# Side-chain replacements in a nanobody against a Uup C-terminal domain protein

A glutamine lay at the heart of the helical site, among leucines and charged side chains. It belonged to the target, an ABC transporter Uup C-terminal domain-containing protein from a Verrucomicrobiota bacterium, and the binder was a 124-residue nanobody. All structures and outcomes here were predicted by computation, and none was measured.

Target sequence: MDKSKATSARTALTAGSNGNDEDRVTAAPDRPVPGLREQKAQKRLEAETRNAVAKARREKEKRLHELEMKIAALEGQQKELAAALEDPTAYEPGGRATAINRDLSSLADDLARLTAEWENATALVAP

Starting nanobody: EVQLVESGGGLVRAGGSLRLSCAASLRDLNLDSIDMGWFRQDPGKEREFVAAIRWSNGVTSYPDSVKGRFTISKDNARNAVYLQMNNLKPEDTAVYYCAVIDLSPGSPPGSIYWGQGTQVTVSS

Computed backbone of the complex, before any changes:
Amino acid sequence: MDKSKATSARTALTAGSNGNDEDRVTAAPDRPVPGLREQKAQKRLEAETRNAVAKARREKEKRLHELEMKIAALEGQQKELAAALEDPTAYEPGGRATAINRDLSSLADDLARLTAEWENATALVAP
Amino acid sequence: EVQLVESGGGLVRAGGSLRLSCAASLRDLNLDSIDMGWFRQDPGKEREFVAAIRWSNGVTSYPDSVKGRFTISKDNARNAVYLQMNNLKPEDTAVYYCAVIDLSPGSPPGSIYWGQGTQVTVSS
């Protein structure tokens, strides 16, 4: 299928035209040339490898996007709670300041875990 | 096993309202450590955040694009969340997905459980 531009014995008649390959286009090389069944198996393995790499990349990109959506949702909650602490009534007797700060601490813990996972996922996305 | 069933989608004219519902099976989750929410997806675009509510304390969040028009609420007895959508615009047209975000330390971070989605179409 995806055959190399360099061919083995079939290019013997074009000796000299394409650089170093000409040493290898004469009679059979010292090592055995793979048979047809072996060549088909090798092509299938190479295609499966390319497909697996592409699939892994798409799955990592999907995971990163999902993490970013979760982080955005929680950062919005954090913003809402932080804004609620700007209201002076939160600090009056019976106000919610203590509960809000407890909820902010819980959000910070959740965001720290999500951010660590996001960082791990980006580190695995190598060029 | 988490199961999510959305309902309430449909066709509505611009300026109109719709209410989405999501019934959830939350059997194996720590309810103190989840959010539920709504996300949407236009054809050819990535899925985007629309609304979230923290199950334990009811705190909500919205992106600027829907804040003031959309309201998420929950019903603890029915394990359900709702999305009230008011003043709908053609750009709100999308498939809307209910989601559970599992934030417990024992689950893989980044896990989101998705419903099958319900279509919302806003005509001009």

Numbering runs sequentially along each chain rather than by an antibody scheme. Initially, the binder's CDR1 and CDR2 loops met around that glutamine, target Gln77. CDR3 lay across target Lys70, Leu74 and Arg113, while the framework covered target His65, Met69 and Ala73. Each trial made replacements in the baseline, the best design so far, and was judged against it.

## Trial 1: Ile53Leu/Asn57Pro

In CDR2, Ile53 grazed target Gln77, and Asn57 lay against target Asp103 and hydrogen-bonded to it. The Ile53Leu/Asn57Pro variant was predicted to bind less strongly than the baseline and was dropped. It could not be placed reliably on the target. Proline cannot make asparagine's hydrogen bond and restricts the backbone, but either replacement could have been responsible.

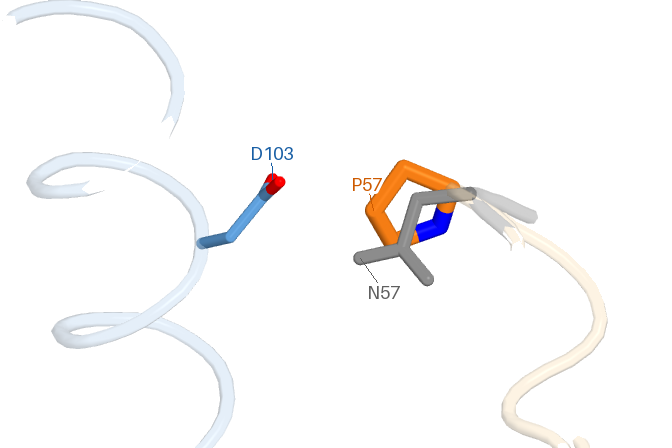
Asn57Pro overlaid on the earlier pose near target Asp103, with the old side chain gray, the new one orange and the target blue. In every panel, a dashed line is a polar contact in that particular model; a bond that most other predictions lack is treated as absent in the text.

## Trial 2: Thr60Ser/Asp102Leu

Thr60 in CDR2 brushed target Gln77 and Glu80, while Asp102 in CDR3 just reached target Lys70. The predicted call on Thr60Ser/Asp102Leu was that it greatly reduced binding. No dependable complex emerged. Removing a negative charge near the lysine may have mattered, though such light contacts did not explain so large a loss.

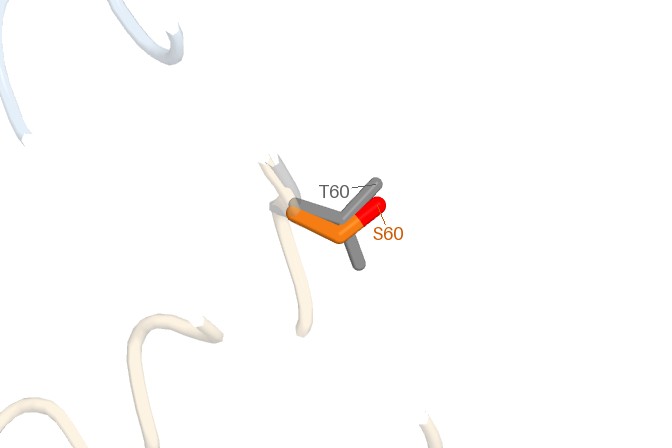
Thr60Ser overlaid on the earlier pose, with no target residue close enough to draw.

## Trial 3: Val59Tyr/Thr60Ala/Gly106Leu

Val59 in CDR2 rested on target Gln77 and Leu81. Its neighbor Thr60 made only glancing contact, and Gly106 in CDR3 had no steady partner. Against the target, Val59Tyr/Thr60Ala/Gly106Leu made for a far worse predicted binder. Its placement was uncertain. Tyrosine may have been too large for the valine's space, or CDR3 may have needed glycine's flexibility.

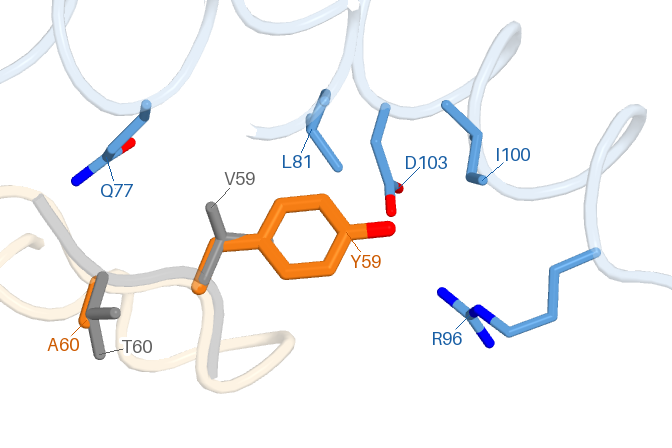
Val59Tyr/Thr60Ala overlaid on the earlier pose, with target Gln77, Leu81, Arg96, Ile100 and Asp103.

## Trial 4: Pro105Arg

Pro105 in CDR3 lightly touched target Arg113. The computed verdict on Pro105Arg was that binding worsened sharply, so the starting design remained the baseline. The variant had no trustworthy pose. Plausibly, an unbalanced positive charge was unwelcome near the target's arginine.

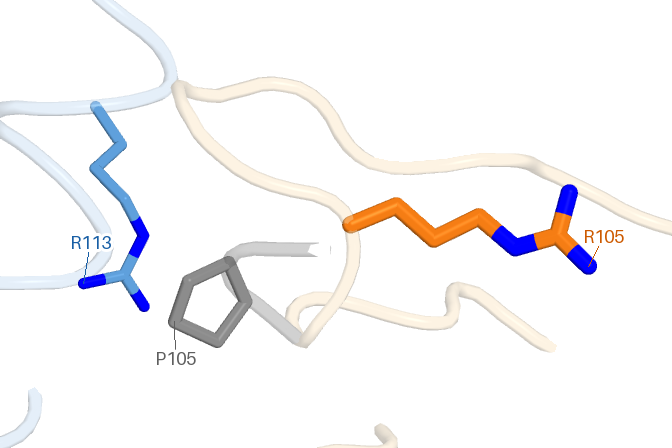
Pro105Arg overlaid on the earlier pose beside target Arg113.

## Trial 5: Asp35Ser

Asp35 in CDR1 hydrogen-bonded to target Gln77. All told, the Asp35Ser variant was expected to bind more weakly. Serine kept that bond, but binder Pro109 left target Glu117, and binder Ser111 lost its backbone hydrogen bond to target Lys70. The local contacts offered no clear explanation.

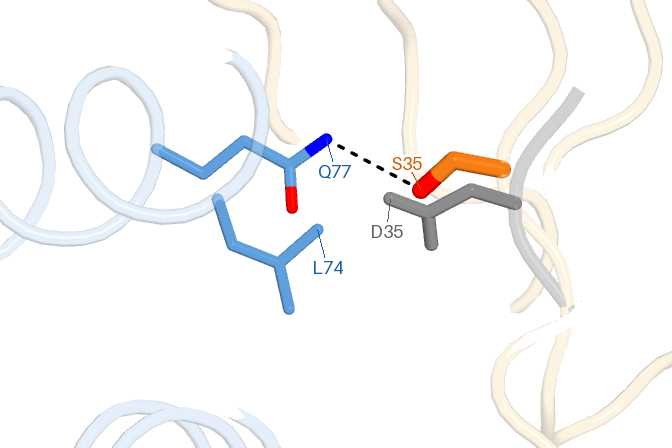
Asp35Ser with target Leu74 and Gln77.

## Trial 6: Val59Trp/Gly110Gln

Binder Val59 sat against target Gln77 and Leu81, and Gly110 in CDR3 skimmed target Glu66, Leu67 and Lys70. In the model, Val59Trp/Gly110Gln seemed to bind far less strongly than the baseline. No convincing arrangement was found. Both replacements added bulk near the target, so crowding at either position was possible.

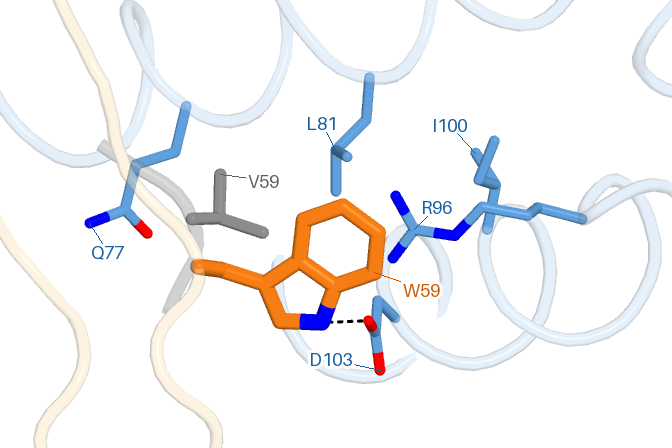
Val59Trp with target Gln77, Leu81, Arg96, Ile100 and Asp103.

## Trial 7: Leu29Phe/Asp35Tyr

Within CDR1, Leu29 had no lasting target contact, while Asp35 held its hydrogen bond to target Gln77. The predicted call on Leu29Phe/Asp35Tyr was enhanced binding, and the pair entered the baseline.

Tyr35 packed against target Leu74 and Gln77 and hydrogen-bonded to target Asp110, while Phe29 found no steady partner. Binder Val59 gained a backbone hydrogen bond to target Gln77, although binder Asn57 and Pro109 stopped packing against target Asp103 and Glu117, respectively. Tyrosine probably suited this mixed surface, with a ring to cover the leucine and a hydroxyl to reach the carboxylate. Its effect was not separated from that of Phe29, however.

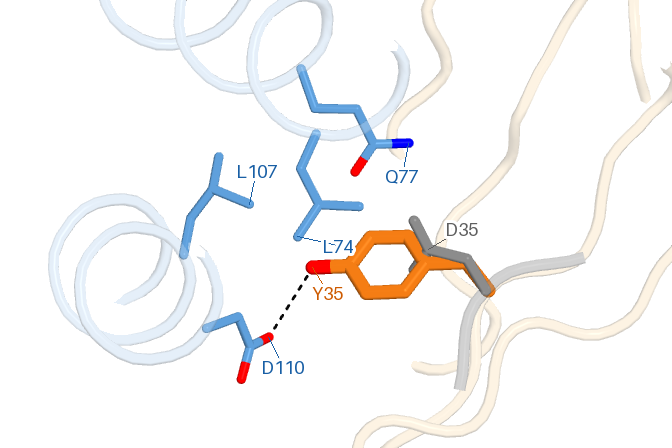
Asp35Tyr with target Leu74, Gln77, Leu107 and Asp110.

## Trial 8: Asn57Thr/Gly106Phe

Binder Asn57 still hydrogen-bonded to target Asp103, and binder Gly106 made no regular contact. Asn57Thr/Gly106Phe made for a worse binder in the prediction. Thr57 only grazed the aspartate, and Phe106 gained no stable contact. The shorter threonine may have been unable to reach as asparagine had, although the phenylalanine could also have contributed.

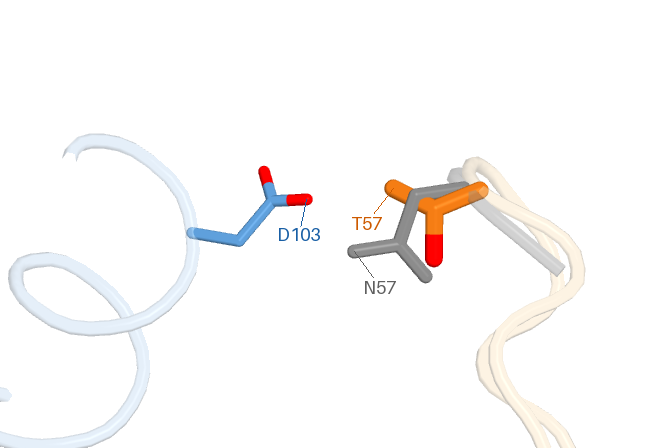
Asn57Thr with target Asp103.

## Trial 9: Ser61Glu/Ser111Asp

Ser61 in CDR2 hydrogen-bonded to the backbone of target Ala73 and nestled against target Gly76 and Gln77. Ser111 in CDR3 now only brushed target Lys70. The modelled verdict on Ser61Glu/Ser111Asp was much weaker binding. The complex was left uncertain. A glycine lets a partner approach a helix closely, which may have left no room for a charged glutamate, though the two replacements were not separated.

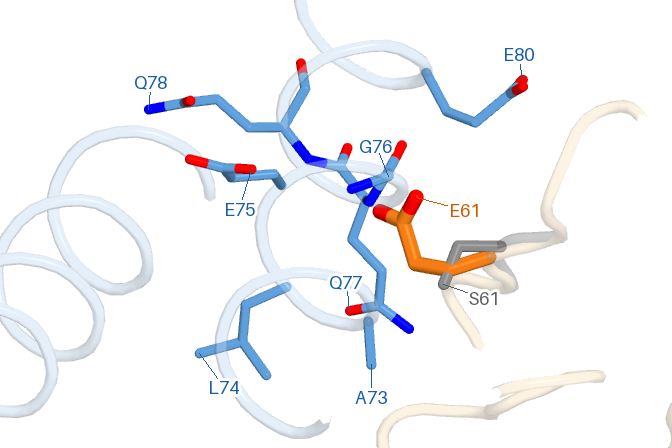
Ser61Glu overlaid on the earlier pose, with target residues including Ala73, Gly76, Gln77 and Glu80.

## Trial 10: Ile101Phe

Ile101 in CDR3 leaned on target Lys70. All told, the Ile101Phe variant was predicted to bind more strongly, and it became the baseline. Phe101 kept that contact and also reached target Leu74. The broader ring likely bridged the nonpolar stem of the lysine and the nearby leucine, covering more hydrophobic surface.

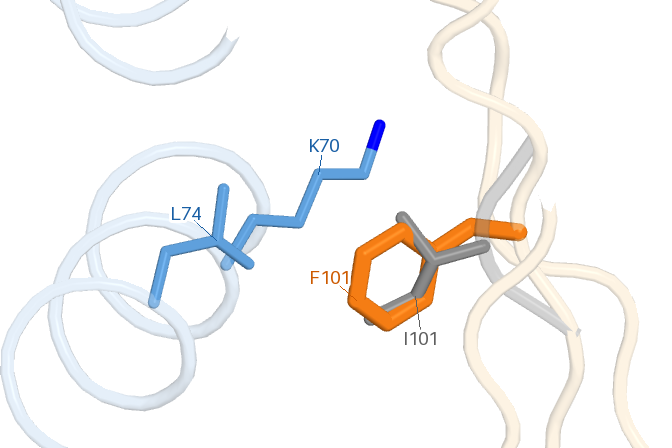
Ile101Phe with target Lys70 and Leu74.

## Trial 11: Ser61Asp

Binder Ser61, tucked against target Gly76 and Gln77 and bonded to the Ala73 backbone, was replaced on its own. The Ser61Asp variant seemed, by computation, to bind far less strongly than the baseline. It yielded no reliable pose. Aspartate is larger, costly to bury and unable to donate a hydrogen bond as serine does, any of which could have explained the loss.

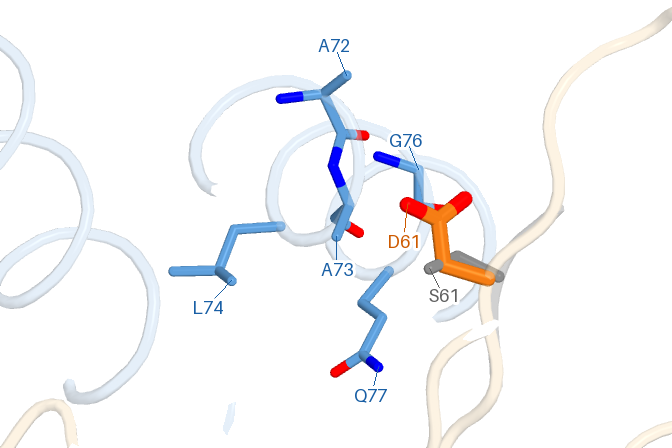
Ser61Asp overlaid on the earlier pose, with target Ala72, Ala73, Leu74, Gly76 and Gln77.

## Trial 12: Phe101Tyr/Ile112Arg

In CDR3, Phe101 covered target Lys70 and Leu74, and Ile112 lay on target Glu66 and Lys70. The predicted call on Phe101Tyr/Ile112Arg was a steep reduction in binding. New contacts could not be assigned with confidence. A hydroxyl in a nonpolar contact and a positive charge beside the lysine were both possible causes.

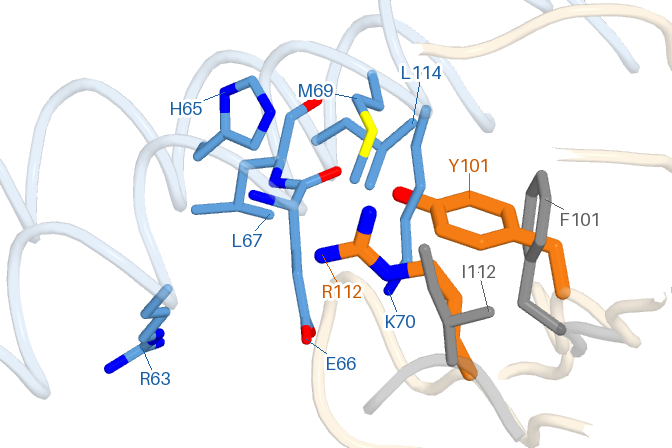
Phe101Tyr/Ile112Arg overlaid on the earlier pose, with target residues including Glu66, Met69, Lys70 and Leu114.

## Trial 13: Ser61His/Phe101Tyr

Binder Ser61 met target Ala73, Gly76 and Gln77, while binder Phe101 met target Lys70 and Leu74. Ser61His/Phe101Tyr made for a much poorer modelled binder. Its position on the target was doubtful. Histidine may have crowded the helix, but Phe101Tyr had also featured in the previous loss and could not be cleared.

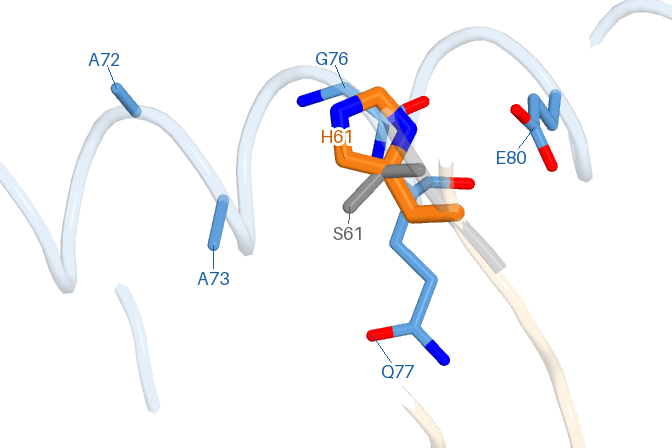
Ser61His with target Ala72, Ala73, Gly76, Gln77 and Glu80.

## Trial 14: Ser104Gly

Ser104 in CDR3 made marginal contact with target Arg113. The computed verdict on Ser104Gly was that binding held about steady, and the replacement was not kept. Glycine touched the arginine just as lightly, suggesting that the serine hydroxyl had contributed little.

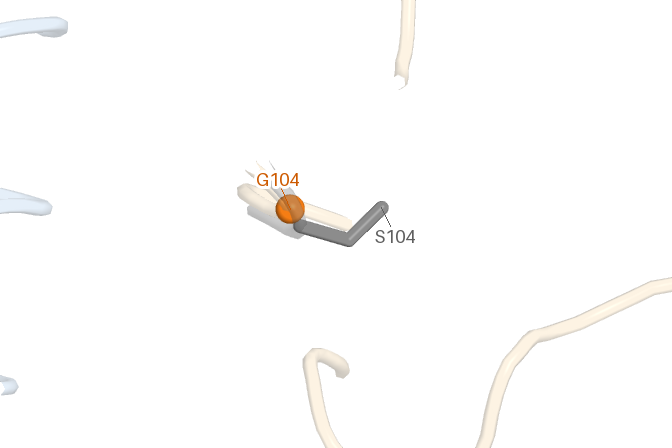
Ser104Gly, with no target residue near enough to show.

## Trial 15: Ser104Asp/Pro105Arg/Ile112Phe

In this baseline's CDR3, Ser104 grazed target Arg113, Pro105 rested against that same arginine, and Ile112 lay on target Glu66 and Lys70. All told, Ser104Asp/Pro105Arg/Ile112Phe was expected to bind more strongly, and all three replacements were carried forward.

Asp104 formed a salt bridge with target Arg113, Arg105 had no steady contact, and Phe112 kept the isoleucine's partners. Binder Tyr35 gained packing against target Asp110, while binder Leu103 lost contact with target Leu74. Pro105Arg had been very unfavorable alone in an earlier baseline, so the neighboring aspartate may have offset its charge here. No single replacement could be credited with the gain.

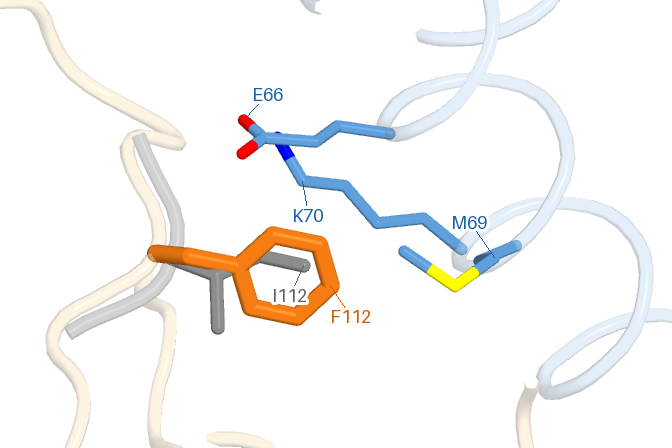
Ile112Phe with target Glu66, Met69 and Lys70.

## Trial 16: Val59Lys/Phe101Tyr/Ser111Tyr

Binder Val59 touched target Gln77 and Leu81, with a backbone hydrogen bond to the glutamine. In CDR3, Phe101 spanned target Lys70 and Leu74, and Ser111 skimmed the lysine. Val59Lys/Phe101Tyr/Ser111Tyr was predicted to bind far less strongly than the baseline. No credible complex resulted. The loss fitted earlier hints against a larger residue at binder position 59 or a hydroxyl at 101, without isolating either.

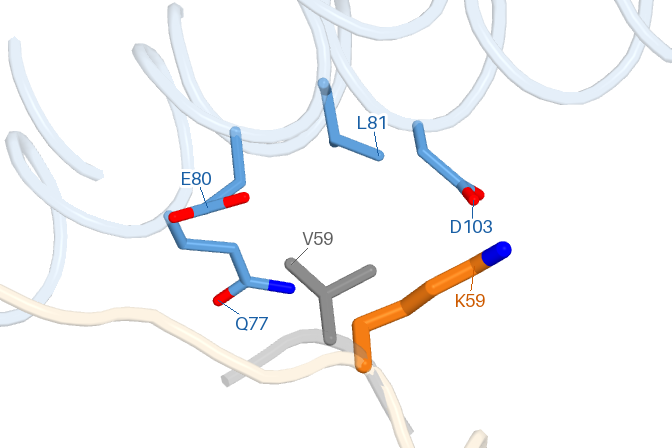
Val59Lys with target Gln77, Glu80, Leu81 and Asp103.

## Trial 17: Ser61Phe

Binder Ser61 still bonded to the backbone of target Ala73 and fitted against Gly76 and Gln77. The predicted call on Ser61Phe was greatly reduced binding.

The ring lay against target Leu74, Gln77 and Leu107, without the hydrogen bond. Binder Val59 picked up target Asp103, but binder Tyr35 lost its packing with target Gln77 and Leu107, and binder Glu46 parted from target His65. The ring apparently made room for itself by shifting the binder, so its new contacts came at the expense of established ones.

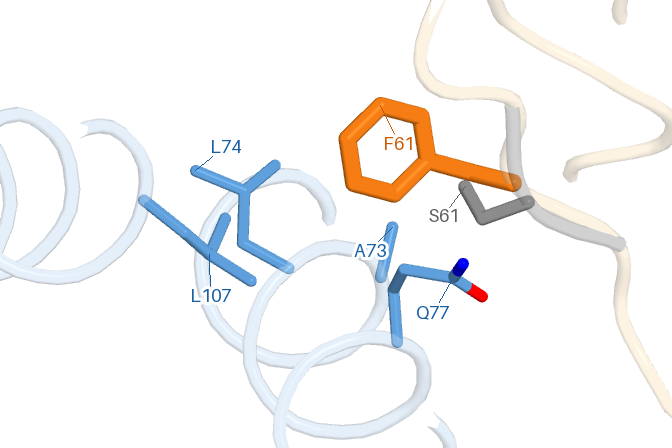
Ser61Phe, with the old binder overlaid on the new pose, beside target Ala73, Leu74, Gln77 and Leu107.

## Trial 18: Tyr35Lys/Ser61Lys

Binder Tyr35 lay among target Leu74, Gln77, Leu107 and Asp110, hydrogen-bonding to the aspartate, while binder Ser61 met target Ala73, Gly76 and Gln77. Tyr35Lys/Ser61Lys made for a far worse computed binder and was discarded. It could not be positioned with confidence. Lysines probably sacrificed the ring's broad packing and the serine's close fit, in unknown proportions.

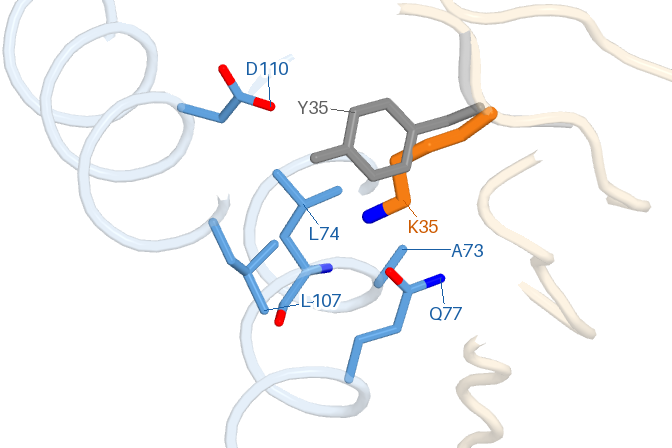
Tyr35Lys overlaid on the earlier pose, with target Ala73, Leu74, Gln77, Leu107 and Asp110.

## The resulting design

The best design came from trial 15 and carried Leu29Phe/Asp35Tyr/Ile101Phe/Ser104Asp/Pro105Arg/Ile112Phe. It was predicted to bind far better than the starting nanobody, and its interface was modelled with confidence.

Final nanobody: EVQLVESGGGLVRAGGSLRLSCAASLRDFNLDSIYMGWFRQDPGKEREFVAAIRWSNGVTSYPDSVKGRFTISKDNARNAVYLQMNNLKPEDTAVYYCAVFDLDRGSPPGSFYWGQGTQVTVSS

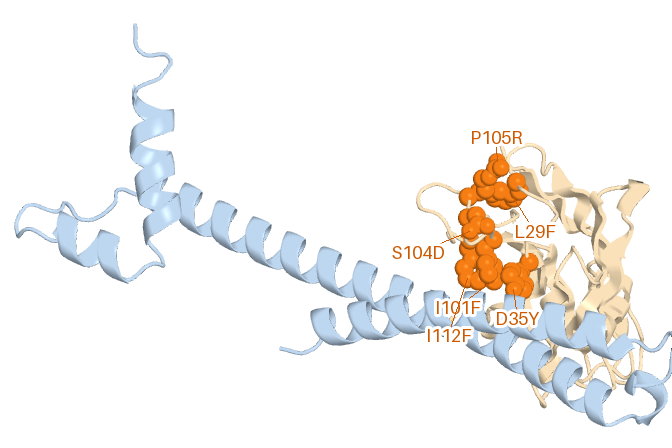
The whole final complex, with the target pale blue, the binder pale orange and side chains that differ from the start as orange spheres.

## What this target wants from a binder

The predictions favored aromatic side chains over the target's leucines and Lys70. Phenylalanine at binder position 101 was the clearest case, having helped on its own. Tyr35, which combined packing with a hydrogen bond to target Asp110, arrived in a favorable combination. So did Phe112 over target Glu66 and Lys70, and the acidic Asp104 opposite target Arg113.

The favored design also preserved original contacts. Binder Arg54 formed a salt bridge with target Asp110, binder Asn57 hydrogen-bonded to target Asp103, and the compact binder Val59 rested on target Gln77 and Leu81. Binder Leu103 covered target Asp110 and Leu114, while framework Phe39 and Phe49 covered target Met69, Ala72 and Ala73.

Above all, the predictions favored keeping the small, hydrogen-bonding serine at binder position 61, where every variant with a larger or charged residue fared far worse. They also argued against Pro105Arg on its own. Larger residues at binder position 59 and tyrosine at 101 appeared only in unfavorable combinations, so the case for avoiding them was less certain.